Designing an antibody Fv against a DksA C4-type domain protein

How does an antibody grip a site made of both loops and helices, where exposed backbone and charged side chains lie beside nonpolar ones? Burying polar groups strips them of water, so a binder has to offer replacement hydrogen bonds as well as a matching shape. The target here is a DksA C4-type domain-containing protein from Odoribacter splanchnicus.

Target sequence: MNGKICALDEFKEFLKQLVESGRLEGTELGVAKLVLGKGYGVLSPEQMKVFDRMIDTNVIENCQRCGVPIPWEEMFIAIDNGGYCCYCQHMMEKIEKE

Starting Fv: VH: EVQLVESGGGLVQPGKSLKLSCEASGFTFSSYLMHWVRQAPGRGLESVAYISGDGDYTKYADAVKGRFTVSRDNAKNLLFLQMNILKSEDTAMYYCARQKRGLDYWGQGTMVTVSS VL: DIQMTQSPSSLPASLGDRVTINCQASQDVSNYLNWYQQKPGKAPKLLIYYAAKLADGVPSRFSGSGSGRDSSFTISSLESEDIGSYYCQQRKGMPYTFGPGTKLEIK

Predicted starting complex, target first:
Amino acid sequence: MNGKICALDEFKEFLKQLVESGRLEGTELGVAKLVLGKGYGVLSPEQMKVFDRMIDTNVIENCQRCGVPIPWEEMFIAIDNGGYCCYCQHMMEKIEKE
Amino acid sequence: EVQLVESGGGLVQPGKSLKLSCEASGFTFSSYLMHWVRQAPGRGLESVAYISGDGDYTKYADAVKGRFTVSRDNAKNLLFLQMNILKSEDTAMYYCARQKRGLDYWGQGTMVTVSS
Amino acid sequence: DIQMTQSPSSLPASLGDRVTINCQASQDVSNYLNWYQQKPGKAPKLLIYYAAKLADGVPSRFSGSGSGRDSSFTISSLESEDIGSYYCQQRKGMPYTFGPGTKLEIK
Repeated sequence: MNGKICALDEFKEFLKQLVESGRLEGTELGVAKLVLGKGYGVLSPEQMKVFDRMIDTNVIENCQRCGVPIPWEEMFIAIDNGGYCCYCQHMMEKIEKE
Repeated sequence: EVQLVESGGGLVQPGKSLKLSCEASGFTFSSYLMHWVRQAPGRGLESVAYISGDGDYTKYADAVKGRFTVSRDNAKNLLFLQMNILKSEDTAMYYCARQKRGLDYWGQGTMVTVSS
Repeated sequence: DIQMTQSPSSLPASLGDRVTINCQASQDVSNYLNWYQQKPGKAPKLLIYYAAKLADGVPSRFSGSGSGRDSSFTISSLESEDIGSYYCQQRKGMPYTFGPGTKLEIK
């Protein structure tokens, strides 16, 4: 995880959604809130490892249908819908029963 | 309906190259992530490579990185696996498979034997 | 890479038995876990996706459960056509790895 990605408005919105969802607890929750409030750069090396692992565990990098990377603005919806970008989710709902 | 047909397997010597093809029909090929999966005789399934529907994103198993290249021609509904610097451990049945909710359609496979 | 294990590696069973196969991942894969059946001489067939959802056309005697690191696959009443090998596969992270397989045999 790097500071440029953590500064993106869409990443911050995803992180906020993740915090508010109740999916995080303990040290992971504390570190996530710290990044939201003060940014990635304030984390110790140990805290960076916790944050990076938490992100890796909670995100799905590529759409499970088309394989295209899922953008941050779709990420929270995607982790809730089984790992699909918005376009593929729509297409599967429209064509449903494949 | 959905069909996947592999071809291009055969007997090759170590260090040589082989190109596999998979012809897809019955679905919008360009919309789907595609996989190559192999199975050595008497062994389990091993993921080899995959490629996004648009062709822009590829991933490889460590055992084949730098030697194998996955590609696709969406206009012709073809998936390819270029296999270079073949080794005896690459001997396997090679399947192509479509991903949607899982690998929901598989071809019948094409056998690659690497032997001197 | 996310390593996958399965237990047992071989499973002799009688017709009508309830059969359970377990799958473990080296890290949390959430529900991004699938189960495949491979009959001798055939390509694999998708049975279960997203940990517990039944693929189209798959009989209801097949089921899956679990999430995270531990998942299981169950056949409620074994039939003769269920003989073959069963594989779990994670799709959380690249490469999408398979378990080593479980060979299901009639005693």

Nothing here is measured in a laboratory: every structure and outcome is computed. Numbering runs sequentially along each chain. Binder residues are marked VH or VL, and unmarked residues belong to the target. Each design is compared with the parent sequence, the best one so far.

Problem: Would you expect Q to H at VH position 99, with D to Y at VL position 56, to destabilise the complex?

Solution: Yes, it is predicted to be much less stable. In the parent sequence, VH Q99 in CDR-H3 hydrogen-bonds to the backbone of target Q64, while VL D56 in CDR-L2 has no consistent contact. The variant cannot be placed reliably on the target. A rigid histidine ring may miss the bond that glutamine reaches, but neither substitution is tested alone.

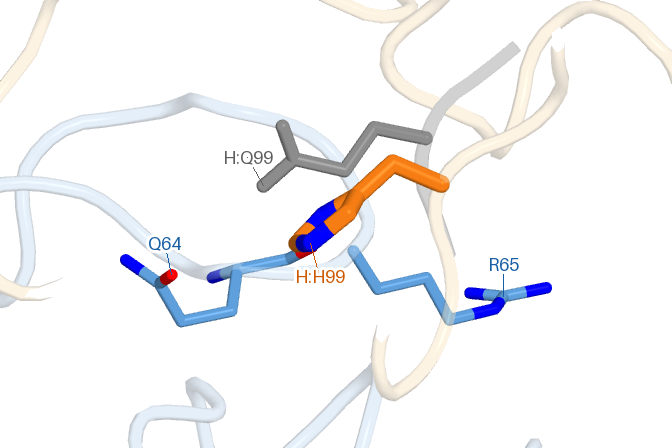
Q to H at VH position 99 near target Q64 and R65, with the old side chain gray, the new one orange and target residues blue. These views use one predicted model apiece and draw its polar contacts as dashes; a bond that most other predictions lack is treated as absent in the text.

Problem: Does Y to P at VH position 57 enhance binding?

Solution: No, it sharply reduces predicted binding. VH Y57 in CDR-H2 rests against target P69, and with proline no dependable arrangement emerges. Losing the aromatic surface could be responsible, as could proline's constraint on the backbone.

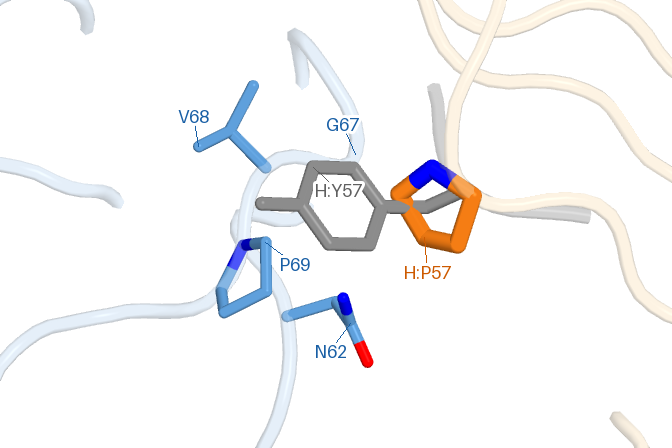
Y to P at VH position 57, overlaid on the parent complex near target V68 and P69.

Problem: What does Y to M at VH position 57, with Y to I at VL position 32, do to binding?

Solution: It greatly weakens modelled binding. One tyrosine meets target P69, while VL Y32 in CDR-L1 covers target I60, G82 and G83. The new contacts are uncertain, but aliphatic side chains may be poor substitutes for flat rings here.

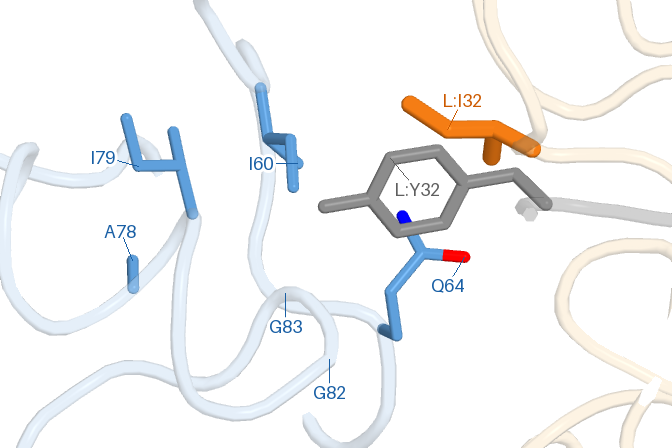
Y to I at VL position 32, beside target I60, G82 and G83.

Problem: Would S to V at VH position 31, with K to R at VL position 92, be a gain or a loss?

Solution: A large predicted loss. VH S31 in CDR-H1 only grazes target R65 and C66, whereas VL K92 in CDR-L3 hydrogen-bonds to the backbone of target D56 and V59 and lies against T57. The variant has no trustworthy placement. Arginine keeps the charge, but its broad tip may not fit those carbonyls, and valine may share the blame.

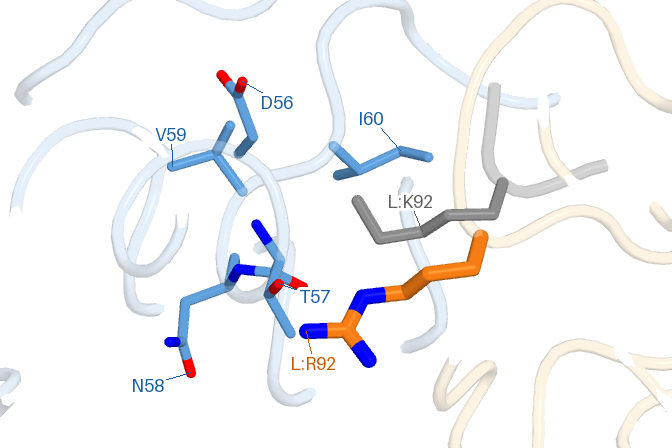
K to R at VL position 92, overlaid on the parent complex near target D56, T57 and V59.

Problem: If the parent sequence acquires L to S at VH position 33 and K to F at VH position 100, which way does binding move?

Solution: Upward, by prediction. In CDR-H1, VH S33 keeps the backbone-to-backbone bond with target R65 and trades leucine's contact with G67 for another hydrogen bond to the R65 backbone. In CDR-H3, VH F100 lies against target R65 and M92, where lysine meets M92 and E98. VH Y50 picks up target G67, while VH R101 leaves M92. An aromatic ring plausibly suits arginine and methionine neighbours, although the credit cannot be divided. Both substitutions are carried forward.

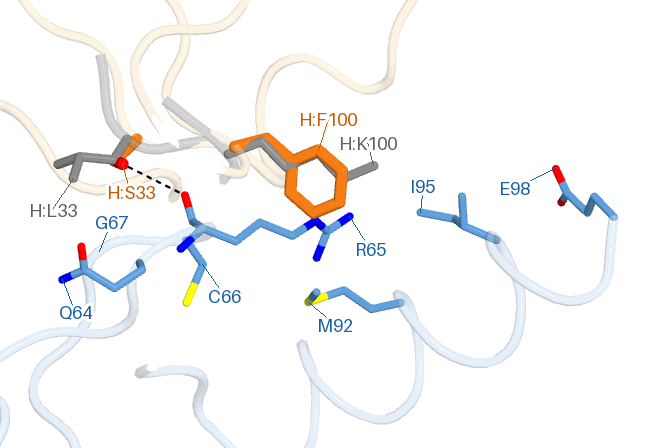
L to S at VH position 33 and K to F at VH position 100, with target R65, G67 and M92.

Problem: Is S to I at VH position 52 likely to destabilise the complex?

Solution: Yes, severely in the prediction. VH S52 in CDR-H2 sits against target G67, and the isoleucine variant finds no reliable fit. Glycine allows a close approach, which probably leaves little room for a bulky, branched neighbour.

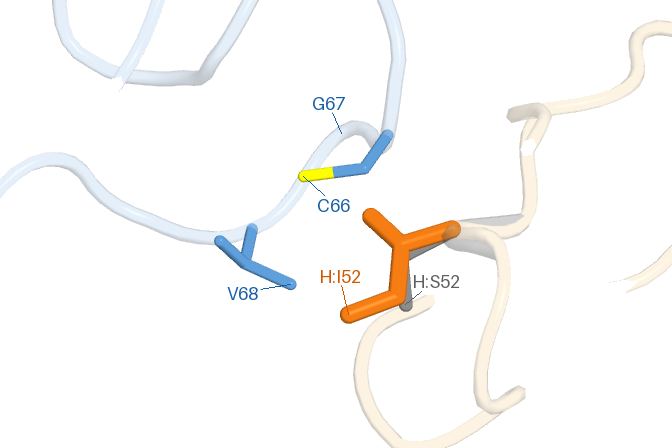
S to I at VH position 52, overlaid on the parent complex near target C66, G67 and V68.

Problem: Does K to Q at VL position 92, with Y to Q at VL position 96, enhance binding?

Solution: No, computed binding falls steeply. Both lie in CDR-L3, where VL K92 bonds to the backbone of target D56 and V59, and VL Y96 to target Q64. The variant's contacts are unresolved. Glutamine can hydrogen-bond too, but perhaps lacks the necessary charge or reach.

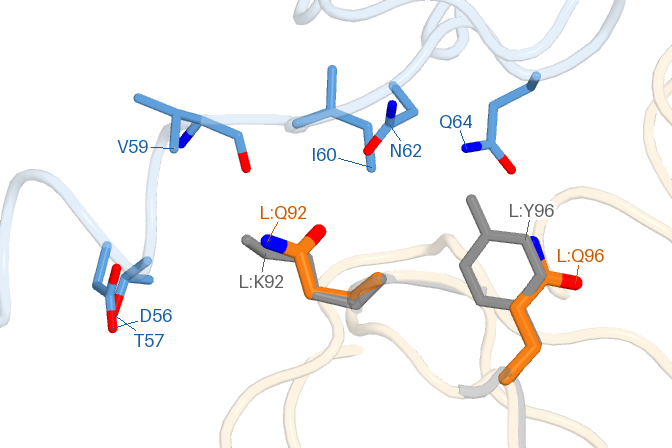
K to Q at VL position 92 and Y to Q at VL position 96, overlaid on the parent complex near target D56, V59 and Q64.

Problem: What does S to W at VH position 33, with Y to F at VH position 57, do to binding?

Solution: It is predicted to weaken binding greatly. VH S33 bonds to the target R65 backbone, and VH Y57 covers target V68 and P69. With no credible model of the variant, crowding by tryptophan is a plausible cause, though the missing tyrosine hydroxyl may also matter.

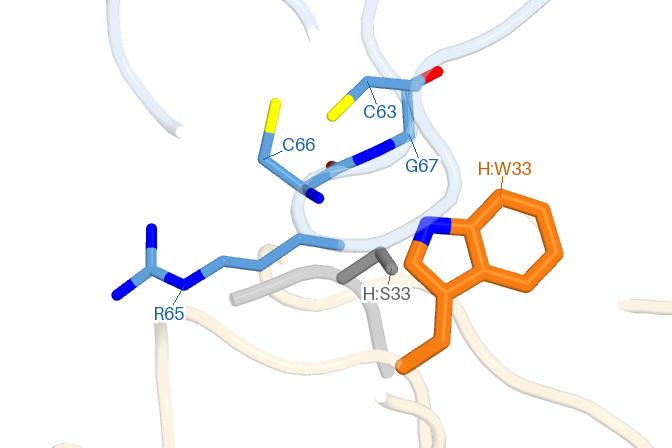
S to W at VH position 33, beside target R65, C66 and G67.

Problem: Would S to W at VH position 33, with S to T at VH position 52, be a gain or a loss?

Solution: A large loss is expected. Both serines sit close to the target loop, at R65 and G67 respectively, and enlarging them leaves the binding arrangement uncertain. Tryptophan is again suspect, but threonine's branch could also crowd the loop.

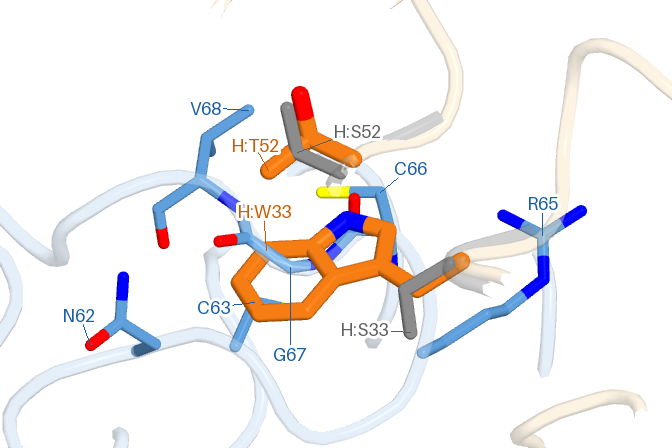
S to W at VH position 33 and S to T at VH position 52, overlaid on the parent complex near target R65 and G67.

Problem: Given S to E at VH position 31 and S to L at VH position 33, which way does binding move?

Solution: Upward in the model. Where serine scarcely reaches the target, VH E31 forms a salt bridge with R65 and both hydrogen-bonds to and leans on Y87. The restored VH L33 keeps the backbone-to-backbone bond with R65 and touches C66 and G67, while serine's extra bond and the VH Y50 contacts with G67 disappear. Charge pairing probably helps, though it is not isolated. Both substitutions enter the parent sequence.

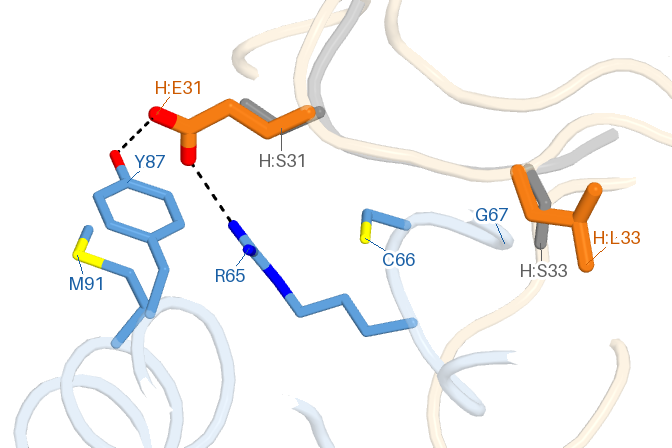
S to E at VH position 31 and S to L at VH position 33, with target R65, G67 and Y87.

Problem: Would you expect Y to D at VH position 32, with Y to V at VL position 32, to destabilise the complex?

Solution: Yes, predicted stability drops sharply. In CDR-H1, VH D32 replaces tyrosine's packing against target R65 with a salt bridge. VL V32, however, only brushes target I60, Q64 and G82, where tyrosine covers these and G83. New hydrogen bonds from VH F100 to target Y84 and VL K92 to target T57 apparently cannot compensate for losing the rings.

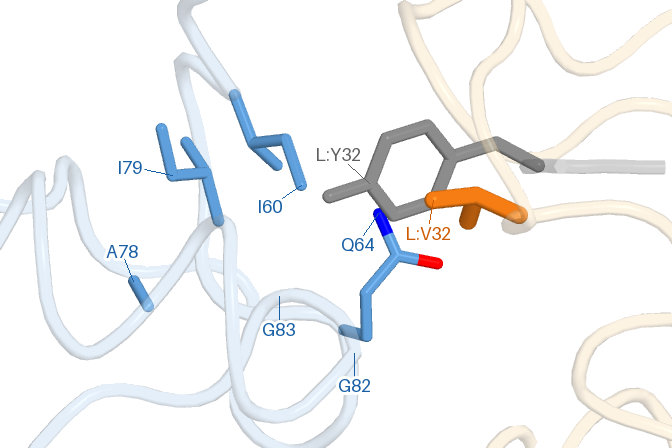
Y to V at VL position 32, beside target I60, Q64, G82 and G83.

Problem: Does D to A at VH position 54, with Y to L at VL position 32, enhance binding?

Solution: No, modelled binding is far weaker. VH D54 in CDR-H2 has only a glancing contact with target V68 to lose. VL L32 retains target I60 but gives up Q64, G82 and G83. VL R91 also loses its bond to Q64, and VH L33 its contact with C66. The missing ring seems the likelier cause.

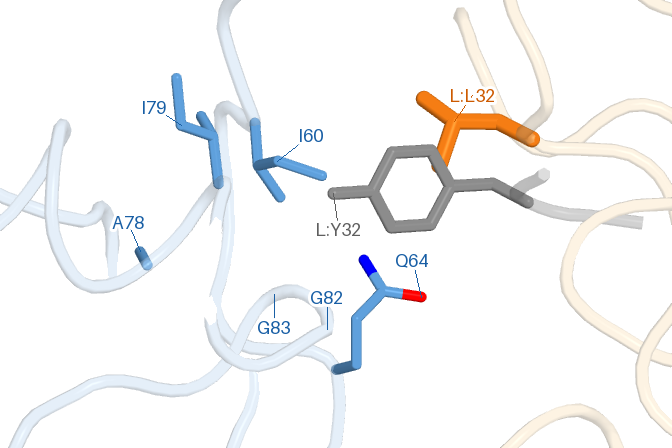
Y to L at VL position 32, beside target I60, Q64, G82 and G83.

Problem: What does M to F at VL position 94 do to binding?

Solution: Nothing notable; predicted binding holds about steady. VL M94 in CDR-L3 touches target N62, while phenylalanine makes no lasting contact. VH Y50 and VH Q99 gain hydrogen bonds to target N62 and Q64 respectively, perhaps offsetting contacts lost by VL Y32 and VL R91. The parent sequence keeps methionine.

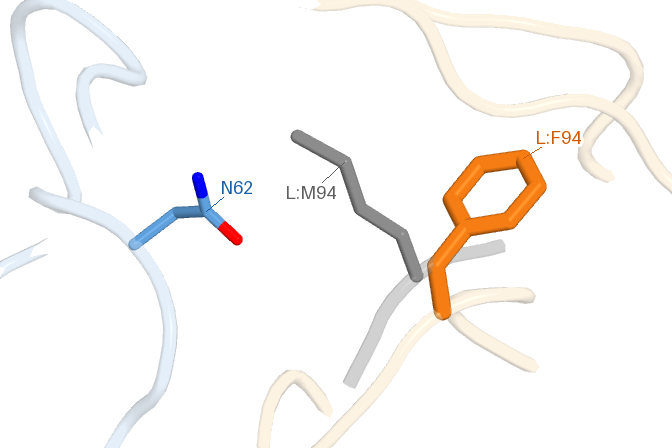
M to F at VL position 94, beside target N62.

Problem: Would R to G at VL position 91 be a gain or a loss?

Solution: A predicted gain. In the parent sequence, this CDR-L3 residue bonds to target Q64 through its own backbone, and glycine preserves that bond. VL Y96 also regains a hydrogen bond to Q64. Removing the long, charged side chain may let neighbours settle around the glutamine. This substitution is carried forward.

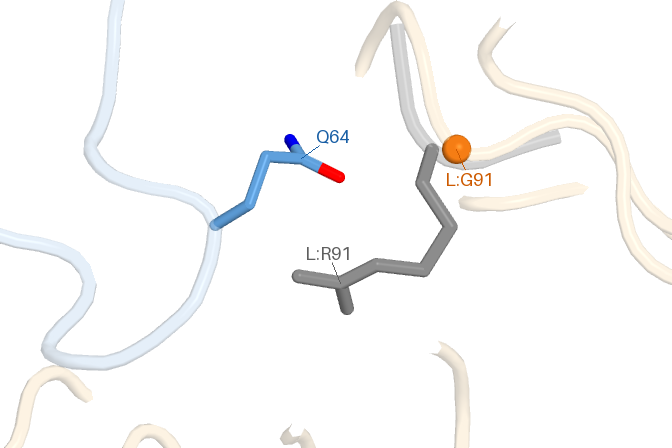
R to G at VL position 91, beside target Q64.

Problem: If the parent sequence acquires only Y to V at VL position 32, which way does binding move?

Solution: Far downward, by prediction. Tyrosine spans target I60, Q64, G82 and G83, whereas valine merely skims Q64. This design isolates the substitution and suggests that a short, branched side chain cannot cover so broad a patch.

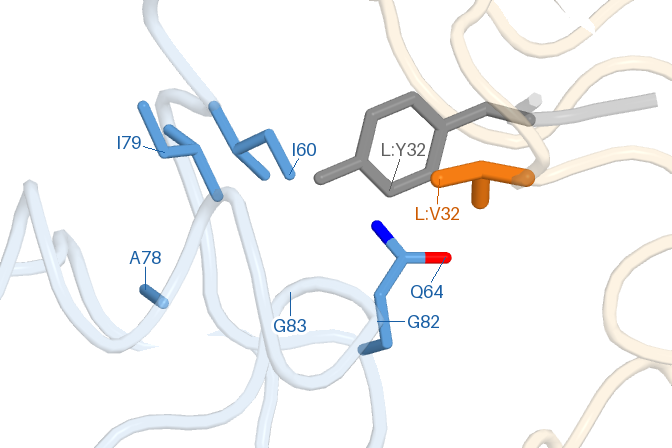
Y to V at VL position 32, with target I60, Q64, G82 and G83.

Problem: Would you expect F to Y at VH position 100 to destabilise the complex?

Solution: No, computed stability stays about the same. Either ring lies against target R65 and M92, and the added hydroxyl gains no hydrogen bond to the target, so the ring probably does the work. Phenylalanine stays.

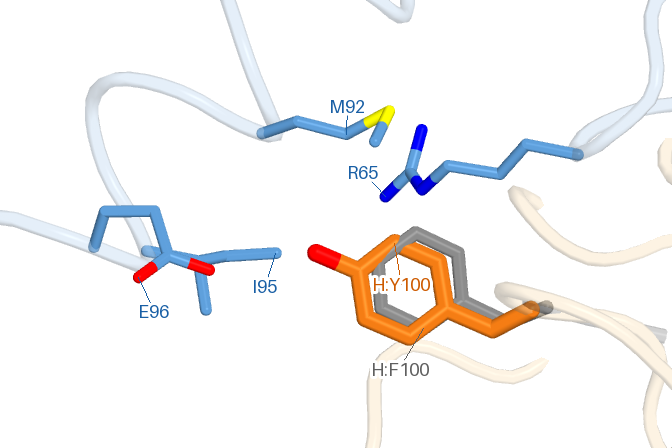
F to Y at VH position 100, beside target R65 and M92.

Problem: Does S to N at VH position 52, with Y to H at VH position 57, enhance binding?

Solution: No, it reduces predicted binding. VH N52 still meets target G67, but VH H57 loses tyrosine's hold on V68 and P69, and VH L33 slips off C66. The smaller, more polar ring may suit that nonpolar patch poorly, although asparagine could contribute.

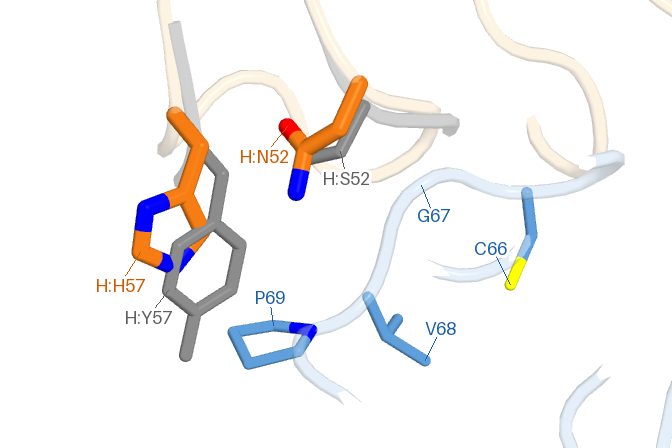
S to N at VH position 52 and Y to H at VH position 57, with target G67, V68 and P69.

Problem: What does E to N at VH position 31, with L to N at VH position 33, do to binding?

Solution: It weakens modelled binding drastically. The substitutions remove the charge that pairs VH E31 with target R65 and the nonpolar surface that VH L33 lays against C66 and G67. Either loss could matter, and the variant's structure is too uncertain to distinguish them.

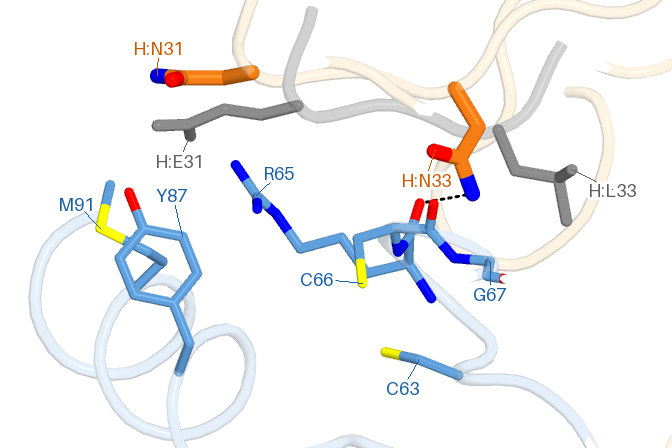
E to N at VH position 31 and L to N at VH position 33, with target R65, G67 and Y87.

The best design carries S to E at VH position 31, K to F at VH position 100 and R to G at VL position 91. It is predicted to bind far better than the starting Fv, with a confidently modelled interface.

Final Fv: VH: EVQLVESGGGLVQPGKSLKLSCEASGFTFSEYLMHWVRQAPGRGLESVAYISGDGDYTKYADAVKGRFTVSRDNAKNLLFLQMNILKSEDTAMYYCARQFRGLDYWGQGTMVTVSS VL: DIQMTQSPSSLPASLGDRVTINCQASQDVSNYLNWYQQKPGKAPKLLIYYAAKLADGVPSRFSGSGSGRDSSFTISSLESEDIGSYYCQQGKGMPYTFGPGTKLEIK

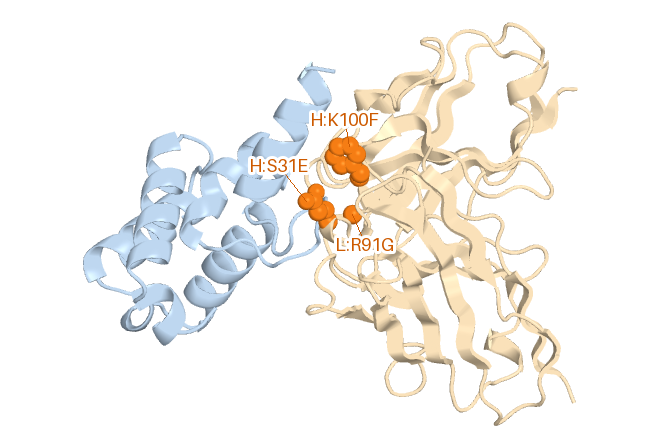
The whole final complex, with the target pale blue, the binder pale orange and side chains that differ from the start as orange spheres.

The predictions favor a binder that follows the target loop from Q64 to P69. Around target R65, they favor glutamate at VH position 31 and phenylalanine or tyrosine at VH position 100, alongside VH Y32. The backbones of VH L33 and VH G53 bond to the loop, with small VH S52 against G67 and VH Y57 over V68 and P69. Target Q64 finds hydrogen-bond partners in VH Q99, VL Y96 and VL G91, where glycine outperforms arginine. Beyond that stretch, the favored design keeps VL Y32 across target I60, G82 and G83, VL K92 at the D56 and V59 backbone, and VH R101 paired with E96.

The clearest things to avoid are valine at VL position 32, isoleucine at VH position 52 and proline at VH position 57. Paired substitutions also argue, less directly, against other aliphatic residues at VL position 32, tryptophan at VH position 33 and replacing VL K92.